# Shaping an antibody interface against the transposon-transfer assisting protein

The target is the transposon-transfer assisting protein from Eubacteriales, possibly a single domain of it: MAKIQFEQDEYLTMAMFEDKTRTKTMQGMRECLQFIKEDQELTEIVKSTIRKMKSITDEEFKAIDLAPYKQEEGES

The starting antibody Fv, numbered sequentially along each chain (H: heavy, L: light; target residues unprefixed), is: VH: QVQLQQPGAELVKPGASVRLSCKASGYSLKHPAIYWVRQRPGQGLQSIGGILTSSGATNFNERFKTKATLTVDKSSSIAYLQLNSLTSEDSAVYYCTRSDYDDDDKLVGYWGQGTLVTVSA VL: DIQMTQTTSSLSASLGDRVTISCRASQDIEDYLNWYQQKPDGTVKLLIYYANELGSGVSSRFSGSGSGTDYSLTIKNLEQEDIATYFCQQDSEGPRTFGGGTKLEIK

Backbone model:
């Protein structure tokens, strides 16, 4: 596999749910999944994001700069 | 620490509605959800549904879609389960529950003490 | 809704035994599987999350395993305090669903 790389929409997802830790951030995403099942495209993006976040460490997560993605939400 | 406070009991008549409260405190998650679970006497746990407290978005198990309504009052941190058209089959203990992480990054399940709903003529 | 099946509704074992409780999902739940313990007094405790992660304050005598649609809870060195009903529950897709429960008794 290539090194763990997040797609742009996955970085946007992480930024939307960013919490104090990798684990709490994933928990917010997991809870959201239970309320969006009718949107299959969004569901797949969130599931993929969680899966990739599970494969990295807390330190690797903390190294990700999410600030650009919080301000860029909605750009194409 | 997360706490979920529920009233101990409600006595209601068949055909009426009841609104059960769950006061949450000690939030640590940015986007917490509250889930509701029913347990009839001698039976297992039945999930009713859940609500995202940030947006008010809900989901319901199919058998409760017309029976139950979930709301939240963000200003008071109280979640509500309303049960409609009550019958004796709705007599049960109703729990609210949510999850959070402790200081060691381990998941904790928080459950209210439950509200005993008794439906009798 | 995803159906969760615990085919064994009741299980009897002796102190010190190792017991395994099974749970099957109606579709792949991608390890989003939790186990709960409900004591006879009604108290509910999260034991296992993500199929195999120990919940907060949970003894290492408990372990979870499985993947896809088939999951198991194992309790080793059974103790009197383990008398309870054990439920699996999926978090893969809303709404949440529980298995029917497996009541553990000490003979």
């Amino acid at each position: 596999m290539a090194k763990i790389q997040f797609e742009q929409d996955e970085y946007l997802t992480m930024a939307m749910f960013e919490d104090k830790t990798r684990t709490k951030t994933m928990q917010g995403m997991r809870e959201c999944l239970q309320f969006i099942k009718e949107d299959q495209e969004l569901t797949e993006i969130v599931k993929s994001t969680i899966r990739k976040m599970k494969s990295i460490t807390d330190e690797e997560f903390k190294a990700i700069d999410l600030a650009p993605y919080k301000q860029e939400e909605g750009e194409s | 620490q997360v706490q979920l406070q529920q009233p101990g009991a409600e006595l209601v008549k068949p055909g009426a509605s009841v609104r059960l409260s769950c006061k949450a405190s000690g939030y640590s998650l940015k986007h917490p959800a509250i889930y509701w679970v029913r347990q009839r006497p001698g039976q297992g746990l039945q999930s009713i549904g859940g609500i995202l407290t940030s947006s008010g978005a809900t989901n319901f198990n199919e058998r409760f879609k017309t029976k139950a309504t979930l709301t939240v009052d963000k200003s008071s941190s109280i979640a509500y389960l309303q049960l409609n058209s009550l019958t004796s089959e709705d007599s049960a203990v109703y729990y609210c529950t949510r999850s959070d992480y402790d200081d060691d990054d381990k998941l904790v399940g928080y459950w209210g003490q439950g509200t005993l709903v008794t439906v009798s003529a | 809704d995803i159906q969760m099946t615990q085919t064994t509704s009741s299980l009897s074992a002796s102190l010190g035994d190792r017991v395994t409780i099974s749970c099957r999902a109606s579709q792949d739940i991608e390890d989003y599987l939790n186990w709960y313990q409900q004591k006879p007094d009604g108290t509910v405790k999260l034991l296992i999350y993500y199929a195999n992660e120990l919940g907060s304050g949970v003894s290492s005598r408990f372990s979870g395993s499985g993947s896809g649609t088939d999951y198991s809870l194992t309790i080793k060195n059974l103790e009197q305090e383990d008398i309870a009903t054990y439920f699996c529950q999926q978090d893969s897709e809303g709404p949440r669903t529980f298995g029917g429960g497996t009541k553990l008794e000490i003979k």

Every structure and outcome here comes from computation rather than laboratory measurement.

## Heavy-chain loops at target F35 and T23

Step 1 tests H:A57P on the starting design, the first template. In this variant, the binder's predicted hold on the target is essentially unchanged. Proline rests against F35 as alanine does, so its ring adds no new partner for CDR-H2. The template stays.

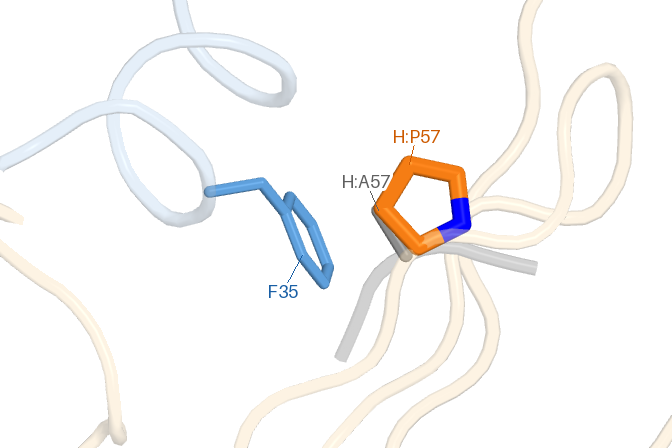
H:A57P beside target F35, with the old side chain gray, the new one orange and target residues blue. Throughout, dashed lines are the polar contacts of just the one model drawn; the description keeps to bonds found in a majority of the models.

Step 2 combines H:K30I, H:Y101E, L:E30Y and L:R96S. The variant is predicted to bind far worse and is discarded. In the template, H:K30 makes a backbone hydrogen bond to D19, H:Y101 lies against T23, K24 and Q27, L:E30 pairs with K47, and L:R96 grazes Q34. The variant cannot be placed reliably on the target, so no single mutation can be blamed.

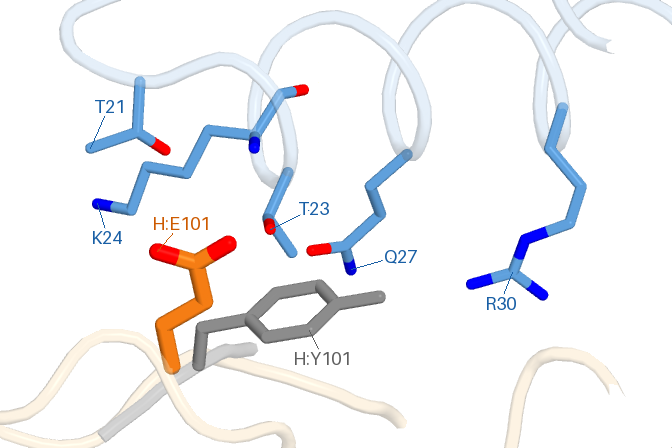
H:Y101E with target T21, T23, K24, Q27 and R30.

Step 3 introduces H:D105S, and the binder becomes neither tighter nor weaker in the prediction. This CDR-H3 aspartate hydrogen-bonds to T23 but sits near the like-charged D58. Serine removes the charge and only brushes both residues, so relieved repulsion may offset the lost bond. The template is retained.

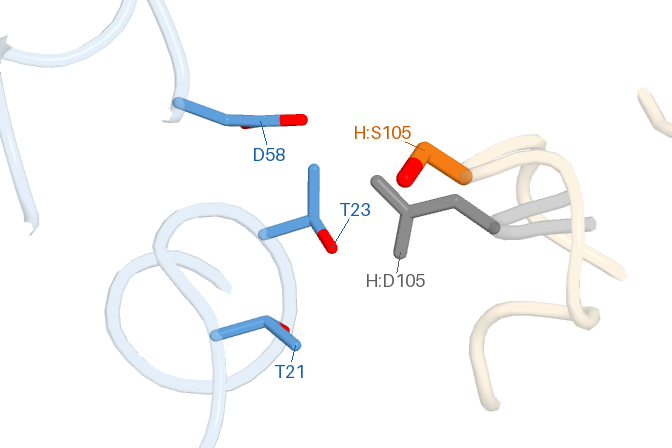
H:D105S with target T21, T23 and D58.

Step 4 makes H:Y101V, and the binder's predicted hold is far stronger. Valine meets the same T23, K24 and Q27 as tyrosine, so these contacts alone do not explain the gain. A compact nonpolar side chain may let CDR-H3 settle better against the helix: H:L107 now reaches Q27, while H:K30 trades its bond to D19 for one to the E18 backbone. This variant becomes the template.

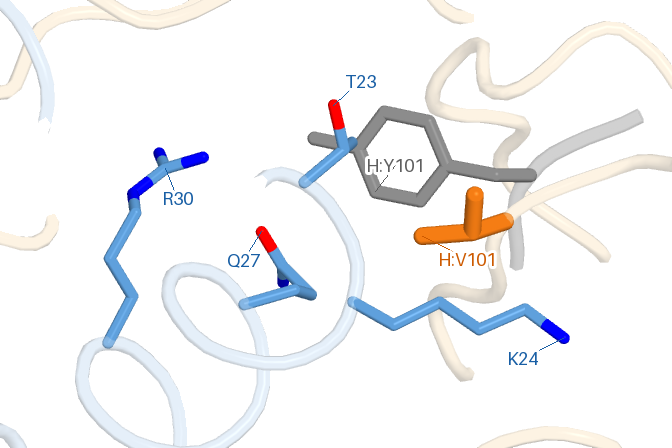
H:Y101V with target T23, K24, Q27 and R30.

## The target's phenylalanines and the light-chain flank

Step 5 combines H:H31F, H:L52Y and L:D91E. The variant is expected to bind better and becomes the template. H:F31 keeps the contact with F17, and H:Y52 adds C32 to the E31 and F35 that leucine touches. In CDR-L3, position 91 gives up its salt bridge to R30 and makes a backbone hydrogen bond to Q34, while L:Y49 gains contact with R30. Aromatic rings plausibly suit the nonpolar patch, but the three contributions cannot be separated.

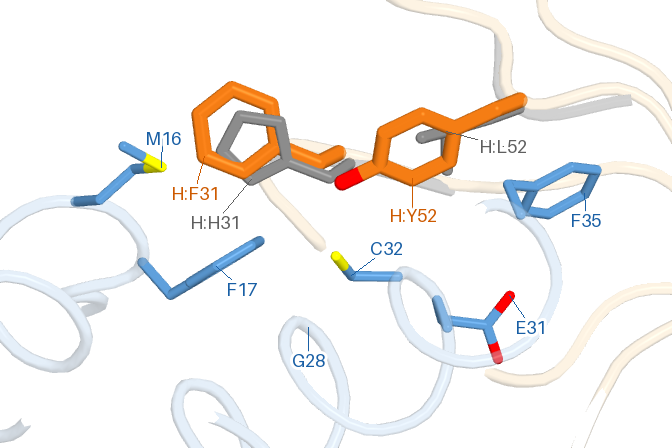
H:L52Y and H:H31F with target M16, F17, G28, E31, C32 and F35.

Step 6 introduces L:N52D, leaving the binder with about the same predicted affinity. A hydrogen bond from CDR-L2 to K54 becomes a salt bridge. The charge may add little because L:E53 already pairs with that lysine. The template stays.

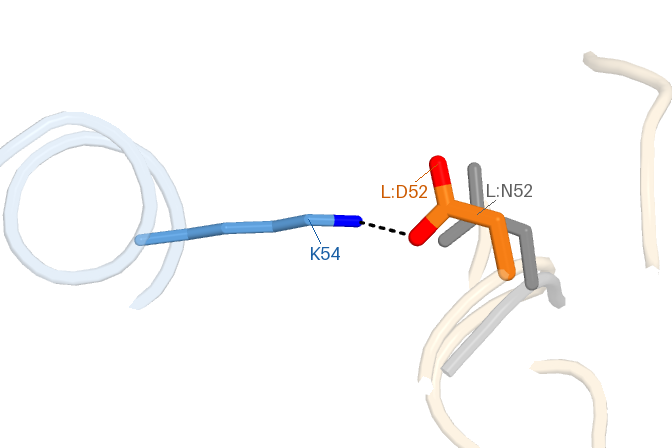
L:N52D beside target K54.

Step 7 tests H:A57S, and the modelled hold on the target is much the same. Alanine lies against F35, whereas the more polar serine only skims it. Together with the proline result, this suggests that position 57 contributes little. Alanine is kept.

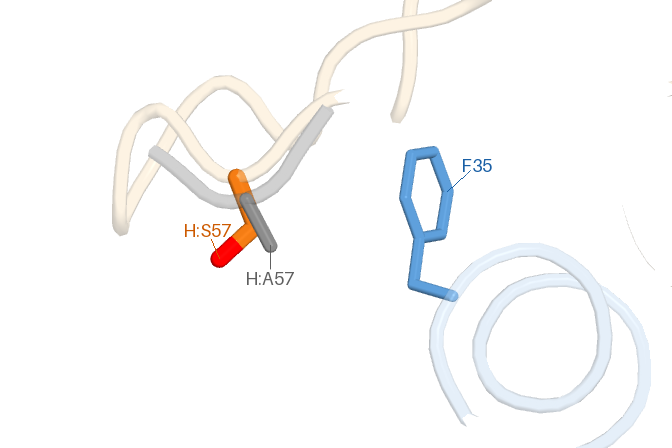
H:A57S beside target F35.

Step 8 combines H:F31H, H:G50R and H:D105A. The variant is predicted to bind far worse and is dropped. The template has H:F31 against F17, H:G50 at the edge of F35, and H:D105 hydrogen-bonded to T21 and T23; the variant yields no dependable arrangement. Earlier designs accommodate histidine at 31 and serine at 105, so suspicion falls on the bulky, charged arginine near F35, though it is not tested alone.

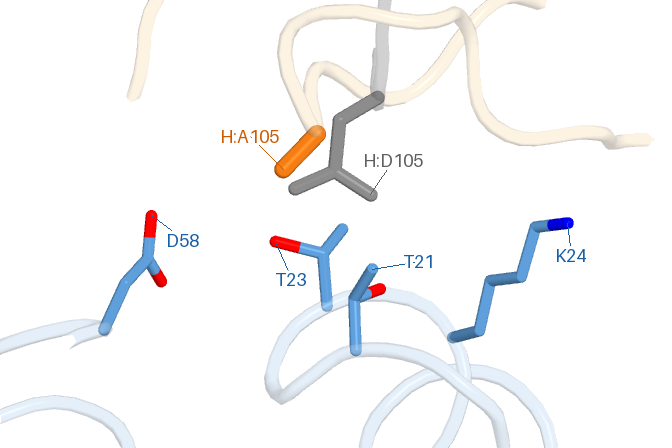
H:D105A with target T21, T23, K24 and D58.

Step 9 introduces H:L29T, L:Y32N and L:G94L, and the binder becomes far weaker in the prediction. H:L29 lies against K24 and Q27, and L:Y32 spans R30, L33, K47 and I50; neither smaller, polar replacement keeps a stable contact. L:L94 meets Q34 and K37 more fully than glycine, but L:Y49 and L:E53 lose their partners. Stripping nonpolar surface from both chains is a likely cause. The template stays.

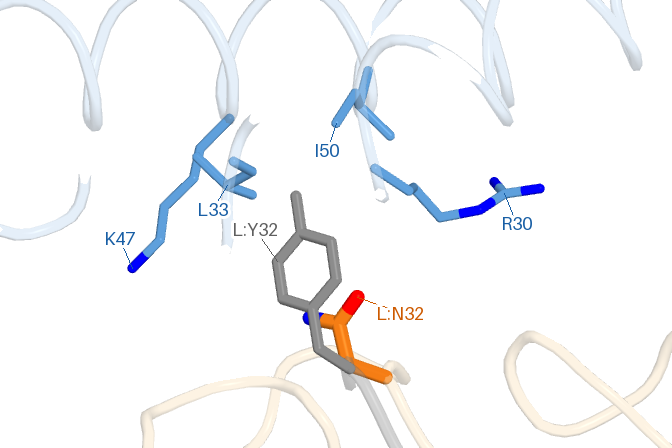
L:Y32N with target R30, L33, K47 and I50.

## Around target E31 and R30

Step 10 combines H:S99R, H:L107V, L:G94A and L:R96M. The binder's predicted hold is stronger, and this variant becomes the template. The salt bridge to E31 changes chains: H:R99 forms it where serine hardly reaches, while L:M96 gives it up and only grazes Q34. H:V107 keeps the Q27 contact, and L:A94 settles against Q34 with a backbone hydrogen bond to K37. A better-placed charge or a snugger CDR-L3 could account for the gain, which comes despite H:A57 and H:N59 drawing away from F35.

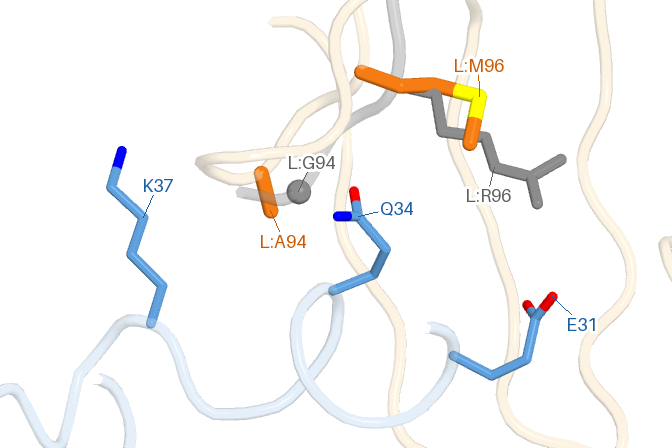
L:G94A and L:R96M with target E31, Q34 and K37.

Step 11 combines H:F31D, H:R99I and L:Y32F. The variant is expected to bind about equally and is not adopted. H:D31 leaves F17, and H:I99 exchanges the E31 salt bridge for contact with Q27. H:A33 gains a backbone hydrogen bond to E31, perhaps compensating. L:F32 keeps all of tyrosine's partners, suggesting that the hydroxyl is dispensable.

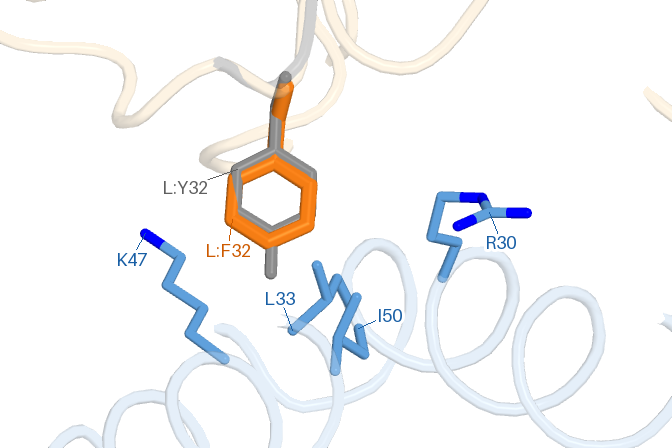
L:Y32F with target R30, L33, K47 and I50.

Step 12 introduces H:T58R, L:Y32L, L:Y50A and L:S92G, and the binder becomes neither tighter nor weaker in the prediction. H:R58, like threonine, stays at the fringe of F35. L:L32 holds R30 and K47 but loses L33 and I50. L:A50 trades side-chain contact with I50 and K54 for a backbone hydrogen bond to K54, and L:G92 keeps only the backbone bond to K47. New heavy-chain contacts with M16 and E31 may balance these losses. The template is retained.

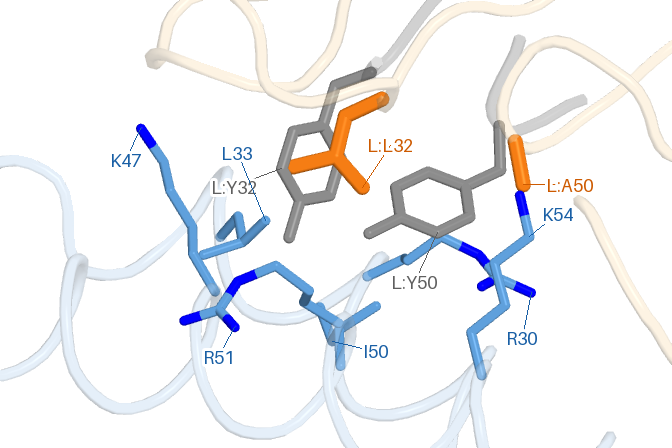
L:Y32L and L:Y50A with target R30, L33, K47, I50, R51 and K54.

## CDR-H2, CDR-H1 and their neighbours

Step 13 tests H:I51K, and the binder's computed hold is effectively unchanged. Both side chains make only glancing contact with F35, which probably explains why a charge is tolerated here. Nearby, H:Y52 gains a hydrogen bond to the C32 backbone as H:N59 loses one to Q34. Isoleucine is kept.

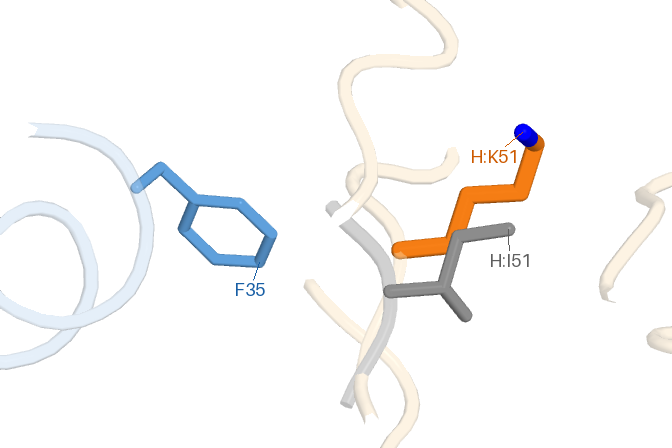
H:I51K beside target F35.

Step 14 combines H:Y35F, H:A57F and L:E91A. The variant is predicted to bind about as well as the template, which stays. H:F35 loses the hydrogen bond to E31 but still lies against target Q34 and F35, and H:F57 reaches that phenylalanine better than alanine does. L:A91 preserves the bond to Q34, which uses the binder's backbone and needs no glutamate.

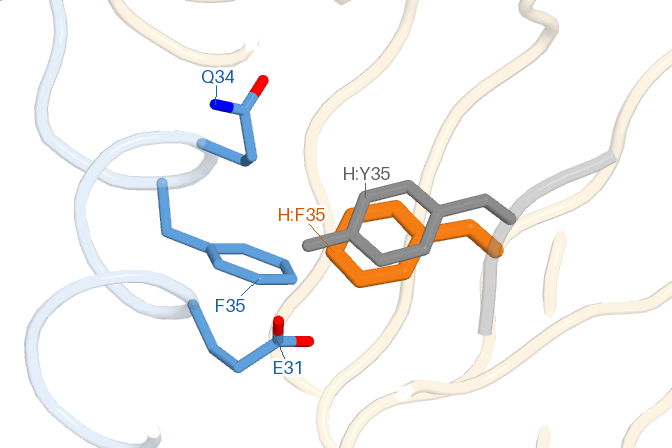
H:Y35F with target E31, Q34 and F35.

Step 15 introduces H:K30T, H:R99I, H:V107L and L:E30D, and the binder becomes weaker in the prediction. H:T30 loses the hydrogen bonds to E18 and D19, and H:I99 gives up the E31 salt bridge for Q27. H:L107 still meets Q27, while L:D30 pairs with R51 instead of K47. CDR-H1 also shifts: H:S28 and H:L29 release K24 as H:F31 moves onto it. Since H:R99I is tolerated in step 11, this disturbed loop is a plausible cause. The variant is discarded.

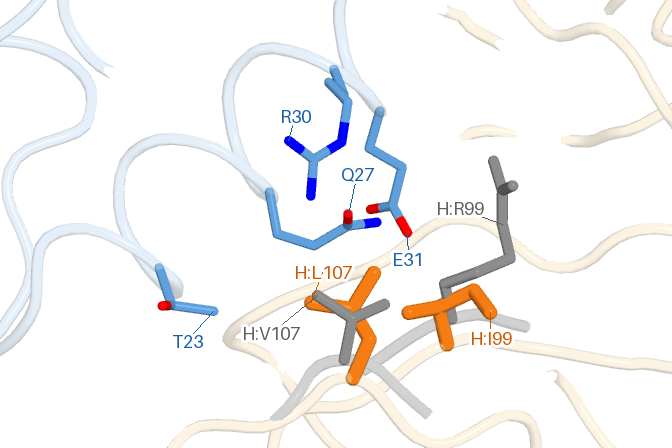
H:V107L and H:R99I with target T23, Q27, R30 and E31.

Step 16 combines H:F31N, H:V107L, L:Y32F and L:E91D. The predicted hold is about the same, and the template stays. H:N31 loses F17 and finds no lasting partner. H:L107 keeps Q27, L:F32 keeps tyrosine's contacts, and L:D91 keeps the backbone bond to Q34. Reversing the earlier changes at H:107 and L:91 and removing the ring at H:31 thus costs little in this combination.

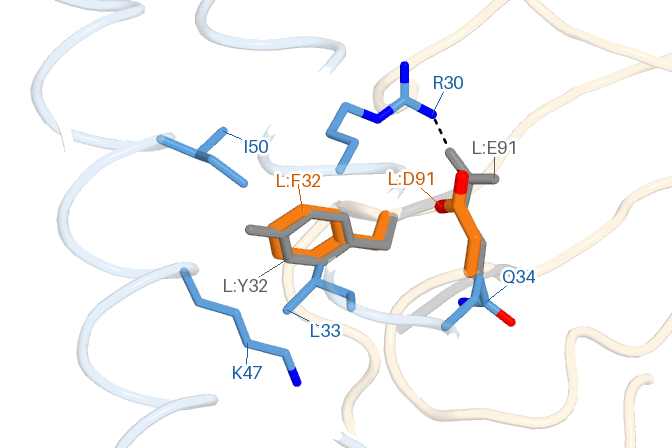
L:Y32F and L:E91D with target R30, L33, Q34, K47 and I50.

## The whole interface

The best design is the template from step 10, carrying H:H31F, H:L52Y, H:S99R, H:Y101V, H:L107V, L:D91E, L:G94A and L:R96M. It is predicted to bind far better than the starting design, with a confidently modelled interface.

Its sequence is: VH: QVQLQQPGAELVKPGASVRLSCKASGYSLKFPAIYWVRQRPGQGLQSIGGIYTSSGATNFNERFKTKATLTVDKSSSIAYLQLNSLTSEDSAVYYCTRRDVDDDDKVVGYWGQGTLVTVSA VL: DIQMTQTTSSLSASLGDRVTISCRASQDIEDYLNWYQQKPDGTVKLLIYYANELGSGVSSRFSGSGSGTDYSLTIKNLEQEDIATYFCQQESEAPMTFGGGTKLEIK

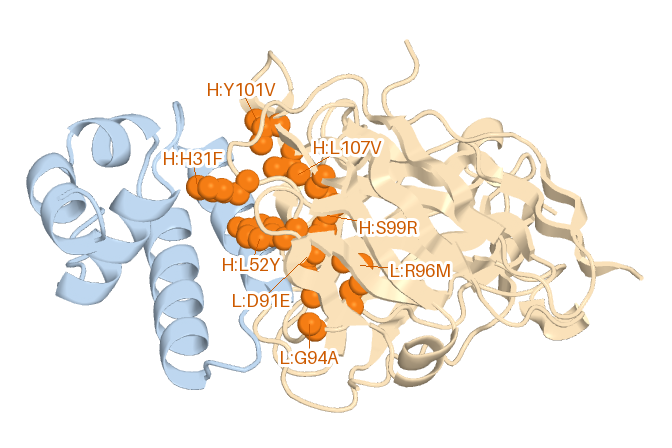
The final complex, with the target pale blue, the binder pale orange and side chains that differ from the start as orange spheres.

The predictions most clearly favor a compact nonpolar residue at H:101 against target T23, K24 and Q27; valine there is the only improvement traced to a single mutation. They also appear to favor keeping H:L29 against K24 and Q27, H:K30 beside E18 and D19, and a sizeable nonpolar side chain at L:32 beside R30 and K47, whether tyrosine, phenylalanine or leucine.

Other preferences rest on combined gains: tyrosine at H:52 against C32 and F35, alanine at L:94 beside Q34 and K37, and arginine at H:99 for E31, although that salt bridge can be traded away. Acidic residues at L:30, L:53 and L:93 complement K47, K54 and K37, but another at L:52 adds nothing evident. Positions H:31, H:51, H:57 and L:91 accept varied side chains.

The changes to avoid, each seen only within a losing combination, are small polar replacements at H:29 and L:32, glutamate at H:101, arginine at H:50, and removal of the lysine at H:30.